# Substitutions in a minibinder against a bacterial DUF1330 protein

The target is a bacterial DUF1330 domain-containing protein, and the sequence used may represent a single domain of it.

Target sequence: MTYERIMGLNVIDDAEYQKYRAGMEPILNSMGGAFGFDFRVSEVLRSKSADPINRVFTIDFPSEEVMNQFFSHPDYLILKEQYLDHAVNSRTIISMHKKSD

Starting 75-residue minibinder: QRPPSEEEKARFQELAEELLGPENRELARRLFEEVVKSPFLFYSWYRFLQRLEEGGIDDKSAAELYALAKAALNQ

Predicted structure:
């Protein structure tokens, strides 16, 4: 059983976003989490959000508890503040759900 | 991760207050209450506070901790 989050982003600085990904992914993996799918969006045909979306990805955790711990981890938050917050000007949570595998 | 001892909990709170300063005592308390719910999260933050203390208690460390504590509390 895993817990999955599907995210849509408006990435405005790809180089800084890549620095964020490079720093956070080892932390994520150390906690049993992983990225699943990762897409650049060529065209949005329909969206419930007014925010632009040019990147869509999935991120999986062993549980909702581990997900909450990851996003509150100080090493993660340092990377978010240093890189993510100015590399991305909007974030859309498309879905969060339990996933049977 | 074993549950934190009462001594470790007390030291955490002391460090957070020292780093944030007296005007941010409430923020330090809220951070502790949130992270103590999980031994993993508690020790992750405890190590971070210890690193800040080792680097010197100054305005930069205080601002960094303030920003991160606010983010962790999802305020």
């Amino acid at each position: 059983m895993t817990y999955e989050r599907i995210m849509g982003l408006n990435v405005i600085d790809d180089a800084e976003y890549q620095k964020y990904r490079a720093g956070m992914e080892p932390i994520l993996n150390s906690m049993g989490g992983a990225f699943g799918f990762d897409f650049r969006v060529s065209e949005v045909l329909r969206s419930k959000s007014a925010d632009p979306i040019n990147r869509v990805f999935t991120i999986d955790f062993p549980s909702e508890e581990v997900m909450n711990q990851f996003f509150s981890h100080p090493d993660y938050l340092i990377l978010k503040e240093q890189y993510l917050d100015h590399a991305v000007n909007s974030r859309t949570i498309i879905s969060m759900h339990k996933k049977s595998d | 991760q074993r549950p934190p001892s009462e001594e470790e909990k007390a030291r955490f709170q002391e460090l957070a207050e020292e780093l944030l300063g007296p005007e941010n005592r409430e923020l330090a308390r809220r951070l502790f209450e949130e992270v103590v719910k999980s031994p993993f999260l508690f020790y992750s933050w405890y190590r971070f506070l210890q690193r800040l203390e080792e680097g010197g208690i100054d305005d930069k460390s205080a601002a960094e901790l303030y920003a991160l504590a606010k983010a962790a509390l999802n305020q």

The site is largely helical. It combines the target's nonpolar Met31, Pro74, Leu77 and Ile78 with its polar Gln69, Ser72 and His73 and acidic Asp75. The starting binder meets it with helices 3 and 4 and the loop preceding helix 3. All structures and binding outcomes here are computed, not measured.

## Leu41 to Ser

Binder loop residue Leu41 rests against target Ser72. In simulations of the complex, the Ser variant is predicted to bind far less favorably than the starting design and is discarded. No reliable pose emerges, suggesting that a small polar side chain cannot replace leucine's nonpolar bulk.

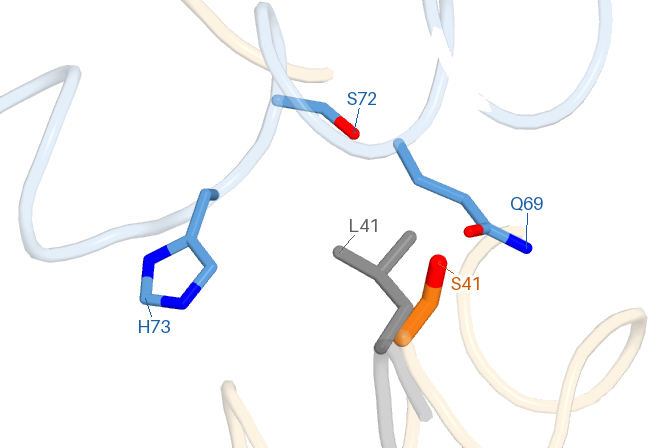
Leu41 to Ser, with the old side chain gray, the new one orange, and target Gln69, Ser72 and His73 blue. Only one of the repeated predictions is pictured each time, with dashes for its possible hydrogen bonds; only those that persist from model to model count as bonds in the text.

## Phe40 to Tyr, Phe48 to Asp, Glu64 to Asp

The binder's Phe40 contacts target Met31, Gln69 and His73, its Phe48 covers target Pro74 and Ile78, and its Glu64 grazes Ile78. Benchmarked against the starting design, this variant ranks far lower for predicted binding and is dropped. Its placement is uncertain. A carboxylate facing nonpolar residues is one plausible cause.

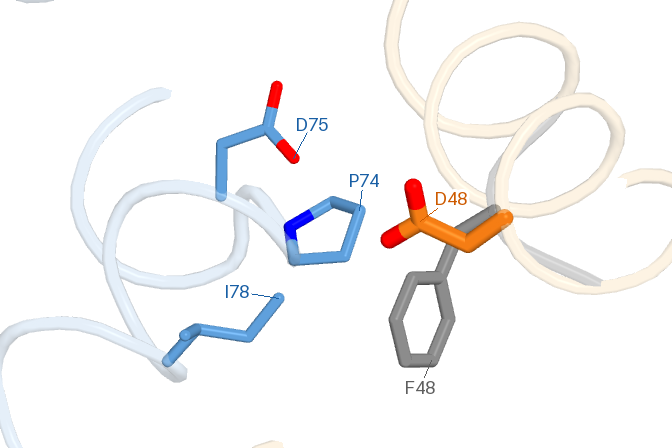
Phe48 to Asp, overlaid on the earlier pose, near target Pro74, Asp75 and Ile78.

## Glu34 to Lys

Glu34, in binder helix 2, has no stable target contact. The Lys variant is predicted to bind much better and becomes the best design so far. Lys34 hydrogen-bonds to target Ser72. Its long, flexible donor side chain probably suits that partner, though the charge reversal may also help.

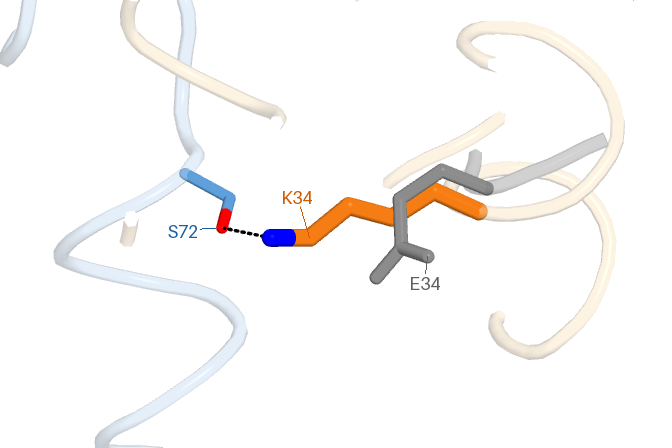
Glu34 to Lys beside target Ser72.

## Lys34 to His, Ser38 to His, Phe48 to Ile

Binder Lys34 and Ser38 hydrogen-bond to target Ser72 and Gln69, respectively, while binder Phe48 covers target Pro74 and Ile78. The variant's predicted affinity decreases, and it is set aside. Both histidines preserve the hydrogen bonds, but Ile48 reaches only Pro74. Reduced coverage of Ile78, with no added bulk nearby, may contribute.

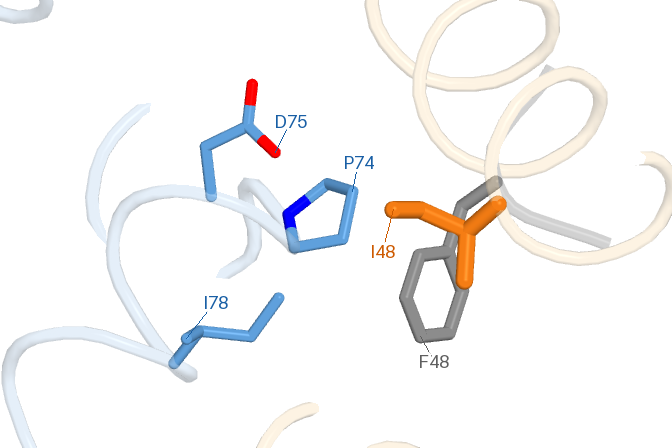
Phe48 to Ile near target Pro74, Asp75 and Ile78.

## Phe40 to Ile, Leu41 to Tyr, Gln75 to Met

The binder's Phe40 now contacts target Met31 and His73, its Leu41 meets target Gln69 and Ser72, and its terminal Gln75 touches target Phe71. Set against the best design so far, the variant shows far inferior modelled binding and is dropped. No dependable complex forms, perhaps because the reshaped loop side chains fit poorly.

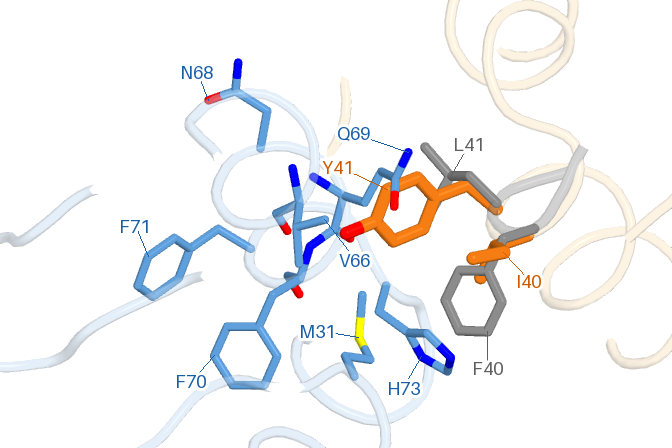
Leu41 to Tyr and Phe40 to Ile, overlaid on the earlier pose, near target Met31, Gln69 and His73.

## Trp45 to Val, Arg51 to Lys, Gln75 to Phe

In binder helix 3, Trp45 hydrogen-bonds to the target's Ser72 backbone and lies against its Pro74 and Leu77, while Arg51 forms a salt bridge with target Asp75. Binder Gln75 touches target Phe71. This variant's predicted binding is much weaker than that of the best design so far, which stands. The pose is unresolved. Valine lacks tryptophan's broad ring and hydrogen-bond donor, a plausible but unisolated cause.

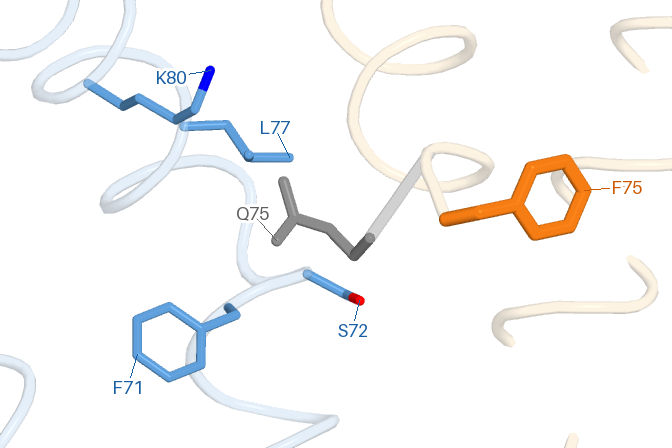
Gln75 to Phe, overlaid on the earlier pose, near target Phe71, Ser72, Leu77 and Lys80.

## Phe40 to Arg, Leu41 to Ser, Ser44 to His

Binder Phe40 and Leu41 together cover target Met31, Gln69, Ser72 and His73. Binder Ser44 sits against target His73 and Pro74, hydrogen-bonding to the former. The variant is computed to bind far less favorably than the best design so far and is discarded. Arg40 contacts only Gln69, which Ser41 merely brushes. His44 reaches Met31, His73 and Pro74, and binder Gln75 picks up Ser72, but these contacts apparently cannot offset the lost loop packing.

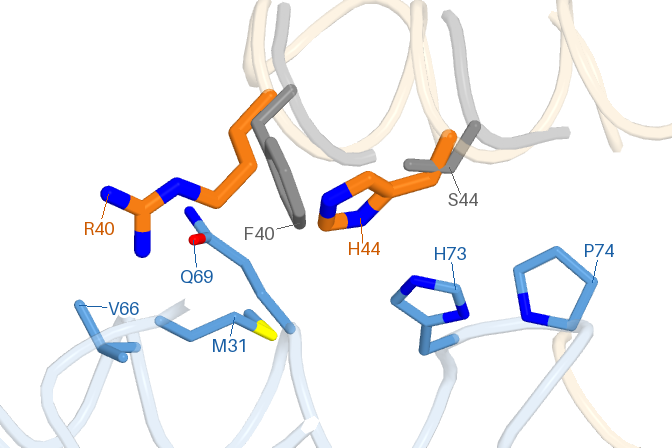
Ser44 to His and Phe40 to Arg near target Met31, Gln69, His73 and Pro74.

## Ser38 to Gln, Phe48 to Val, Leu68 to Trp

The binder's Ser38 hydrogen-bonds to target Gln69, its Phe48 covers target Pro74 and Ile78, and its Leu68, in helix 4, meets target Leu77 and Ile78. Benchmarked against the best design so far, the variant ranks about equally for predicted binding and is not adopted.

Gln38 only skims Gln69, Val48 retains just Pro74, and Trp68 contacts target Ile78 and Glu81. Binder Leu41 gains target His73, while binder Arg51 and Ala71 lose target Asp75 and Leu77, respectively. The large tryptophan may compensate for the smaller valine around Ile78.

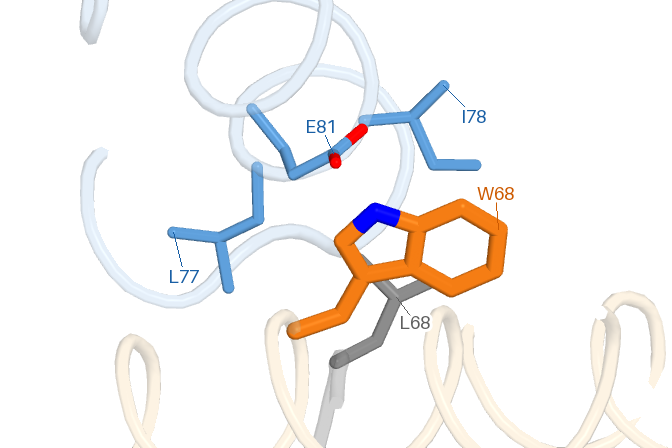
Leu68 to Trp near target Leu77, Ile78 and Glu81.

## Leu41 to Lys, Phe48 to Ile, Arg51 to His

The binder's Leu41 contacts target Gln69 and Ser72, its Phe48 covers target Pro74 and Ile78, and its Arg51 pairs with target Asp75. Predicted affinity falls sharply, and the variant is dropped. No trustworthy pose is found. Charge at position 41 may disrupt packing, and a shorter, mostly neutral histidine is unlikely to preserve the salt bridge.

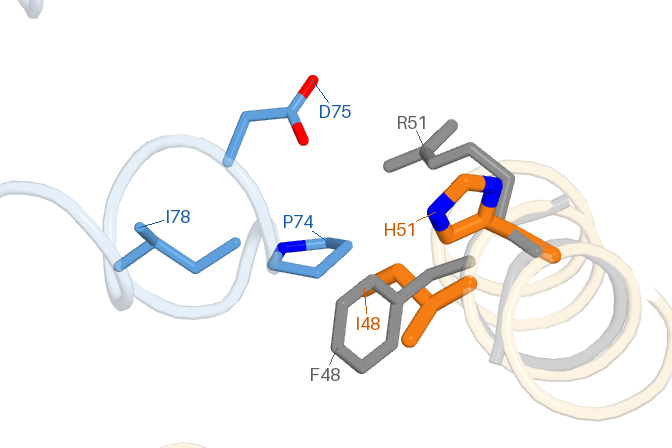
Phe48 to Ile and Arg51 to His, overlaid on the earlier pose, near target Pro74, Asp75 and Ile78.

## Ser44 to Lys, Leu68 to Tyr, Gln75 to Arg

The binder's Ser44 adjoins target His73 and Pro74, its Leu68 meets target Leu77 and Ile78, and its Gln75 touches target Phe71. Set against the best design so far, the variant has far inferior computed binding and is discarded. It cannot be placed reliably. A long, charged lysine may fit poorly where serine sat close to the target.

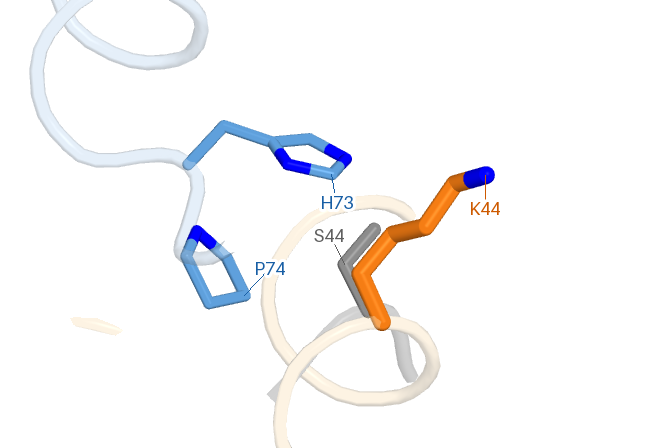
Ser44 to Lys, overlaid on the earlier pose, near target His73 and Pro74.

## Glu26 to Asp, Ser44 to Pro, Glu64 to Arg

Binder Glu26 (helix 2) and Glu64 (helix 4) have no persistent target contact, while Ser44 hydrogen-bonds to target His73 and lies against it and Pro74. This variant's predicted binding is stronger than that of the best design so far, and all three substitutions carry forward.

Arg64 forms a salt bridge with target Glu81, Pro44 keeps the packing without the hydrogen bond, and Asp26 stays unengaged. Binder Leu41 gains His73, and binder Ala72 gains a backbone hydrogen bond to target Ser72. Binder Phe40, Trp45 and Phe48 lose target His73, Leu77 and Pro74, respectively. The charge pair may help, as may proline's rigidity early in helix 3, but their effects cannot be separated.

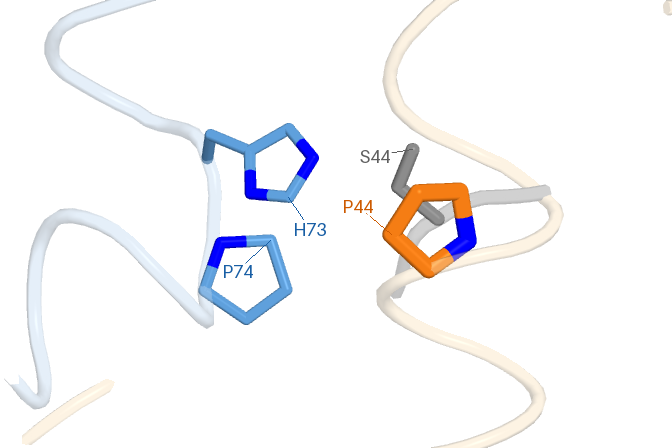
Ser44 to Pro beside target His73 and Pro74.

## Glu54 to Ala, Tyr66 to Arg, Ala67 to Arg

Binder Glu54 (helix 3), Tyr66 and Ala67 (helix 4) make no lasting target contact. In simulations, the variant is predicted to bind more favorably and becomes the best design so far. Arg67 forms a salt bridge with target Glu81, while Ala54 and Arg66 remain unengaged. Binder Phe40 gains packing against target Val66 and Gln69 and a backbone hydrogen bond to Gln69, as binder Ser38 loses its own bond to that residue. The salt bridge and a more positive charge facing an acidic target may both contribute.

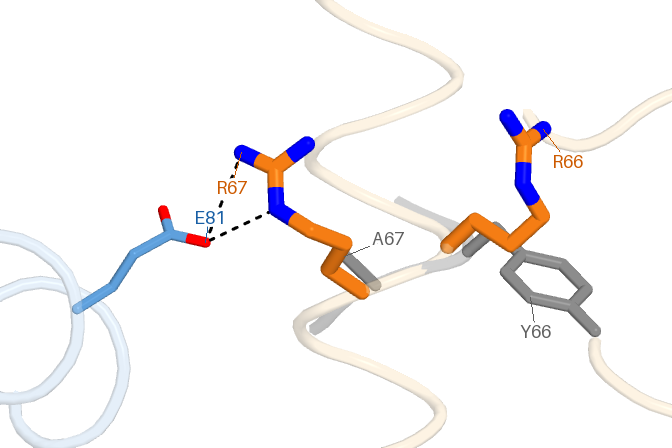
Ala67 to Arg and Tyr66 to Arg with target Glu81.

## Lys34 to Arg

Binder Lys34 hydrogen-bonds to target Ser72. Benchmarked against the best design so far, the Arg variant ranks about equally for predicted binding, so lysine stays. Arg34 keeps that bond and adds one to the backbone of target Asn68. Binder Ser38 regains its bond to target Gln69, but binder Phe40 loses target Val66 and Gln69. Either long, basic donor appears to serve.

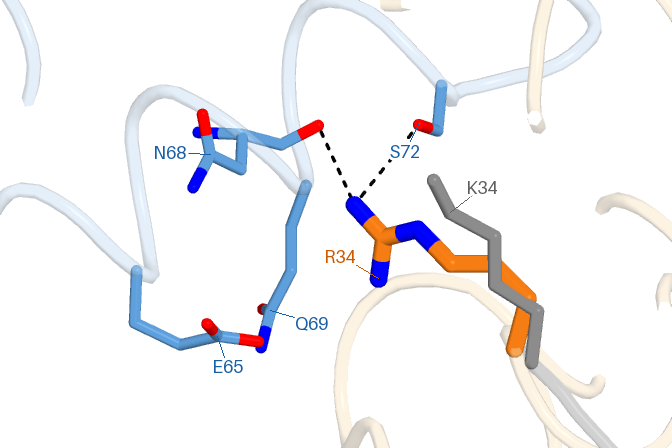
Lys34 to Arg near target Glu65, Asn68, Gln69 and Ser72.

## Leu41 to Thr, Pro44 to Leu, Arg67 to Thr

The binder's Leu41 contacts target Gln69, Ser72 and His73, its Pro44 meets target His73 and Pro74, and its Arg67 pairs with target Glu81. Expected affinity decreases greatly, and the variant is dropped. The binder adopts a different pose: Thr41 grazes target Asp75, Leu44 lies against target Asp75, Ile78 and Leu79, and Thr67 disengages. The replaced residues probably help to hold the earlier orientation.

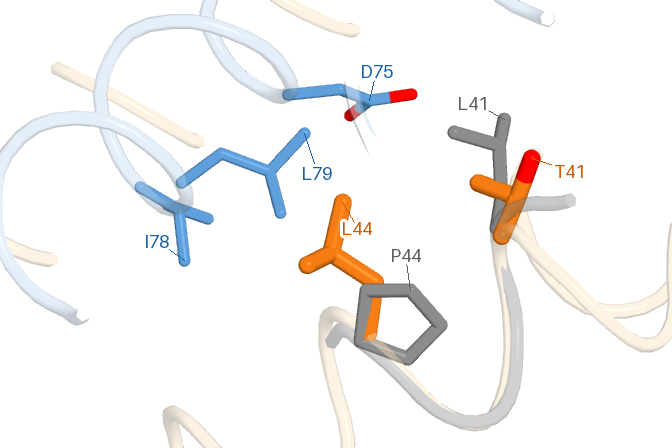
Pro44 to Leu and Leu41 to Thr, with the old binder overlaid on the new pose, near target Asp75, Ile78 and Leu79.

## Leu41 to Phe, Phe48 to Met, Arg67 to Ile

The binder's Leu41 rests on target Gln69, Ser72 and His73, its Phe48 covers target Pro74 and Ile78, and its Arg67 pairs with target Glu81. Set against the best design so far, the variant shows far inferior predicted binding and is discarded. No clear pose results. Isoleucine cannot form a salt bridge, and phenylalanine may be too bulky for position 41.

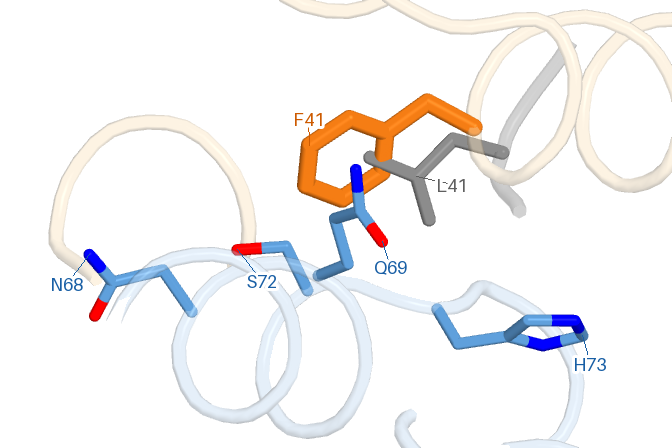
Leu41 to Phe near target Asn68, Gln69, Ser72 and His73.

## Phe40 to His, Leu41 to Asn, Ala72 to Gln

Binder Phe40 and Leu41 together cover target Met31, Val66, Gln69, Ser72 and His73. Binder Ala72 touches Ser72 and hydrogen-bonds to it through the backbone. This variant's modelled binding is much weaker than that of the best design so far, which is retained. Its placement is unreliable, plausibly because the loop's nonpolar pair becomes polar.

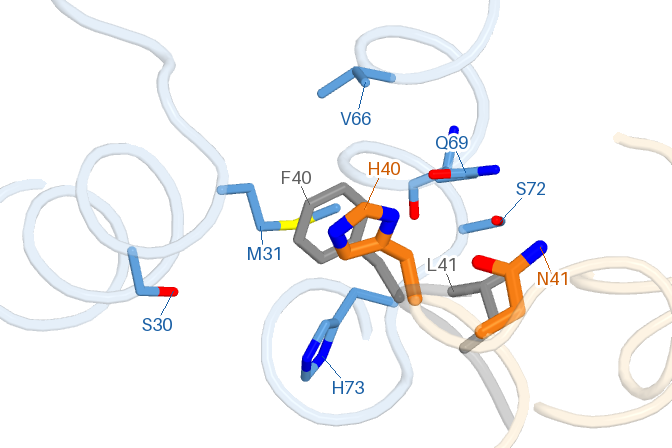
Phe40 to His and Leu41 to Asn near target Met31, Val66, Gln69, Ser72 and His73.

## Ser38 to His, Trp45 to Asn, Ala72 to Gln

Binder Ser38 touches target Gln69. Binder Trp45 and Ala72 both hydrogen-bond to target Ser72, and Trp45 also covers target Pro74. In simulations, the variant is predicted to bind far less favorably and is dropped. No convincing pose emerges. Loss of the indole ring or crowding by glutamine could be responsible.

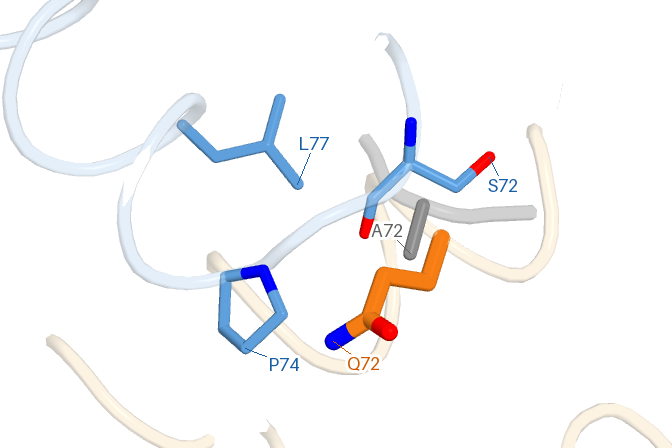
Ala72 to Gln near target Ser72, Pro74 and Leu77.

## The final design and what the predictions favor

The overall best design carries Glu26 to Asp, Glu34 to Lys, Ser44 to Pro, Glu54 to Ala, Glu64 to Arg, Tyr66 to Arg and Ala67 to Arg. It is predicted to bind far better than the start, with a confidently modelled interface.

Final sequence: QRPPSEEEKARFQELAEELLGPENRDLARRLFEKVVKSPFLFYPWYRFLQRLEAGGIDDKSAARLRRLAKAALNQ

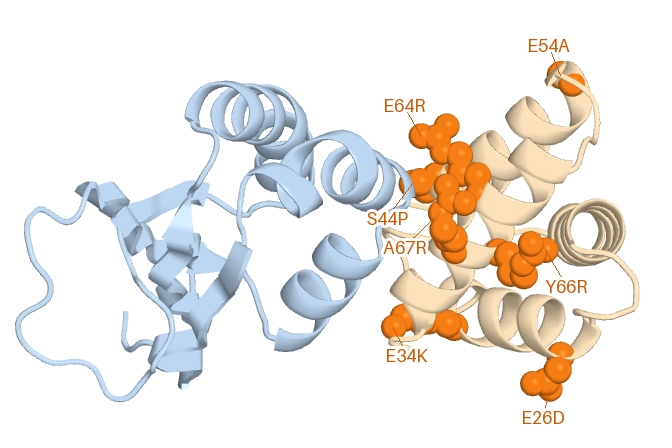
The final complex, with the target pale blue, the binder pale orange and side chains that differ from the start as orange spheres.

The predictions favor a nonpolar binder surface: Phe40 and Leu41 over target Met31, Val66, Gln69, Ser72 and His73, and Trp45, Phe48, Leu68 and Ala71 over target Pro74, Leu77 and Ile78. Compact residues appear to suit binder positions 44 (Pro or Ser) and 72 (Ala). Around this core, the predictions favor long, basic side chains: Lys or Arg at 34 for target Ser72, Arg51 for target Asp75, and a helix 4 arginine, Arg67 in the final design, for target Glu81.

They disfavor glutamate at binder position 34 and serine at 41, the clearest lessons because single substitutions isolate them. Every variant that replaces Phe40, Leu41 or Trp45, enlarges position 44 to His, Lys or Leu, or introduces Asp48 or Gln72 is also predicted to bind far worse. These changes are best avoided, although most occur only in combination, leaving their individual costs uncertain.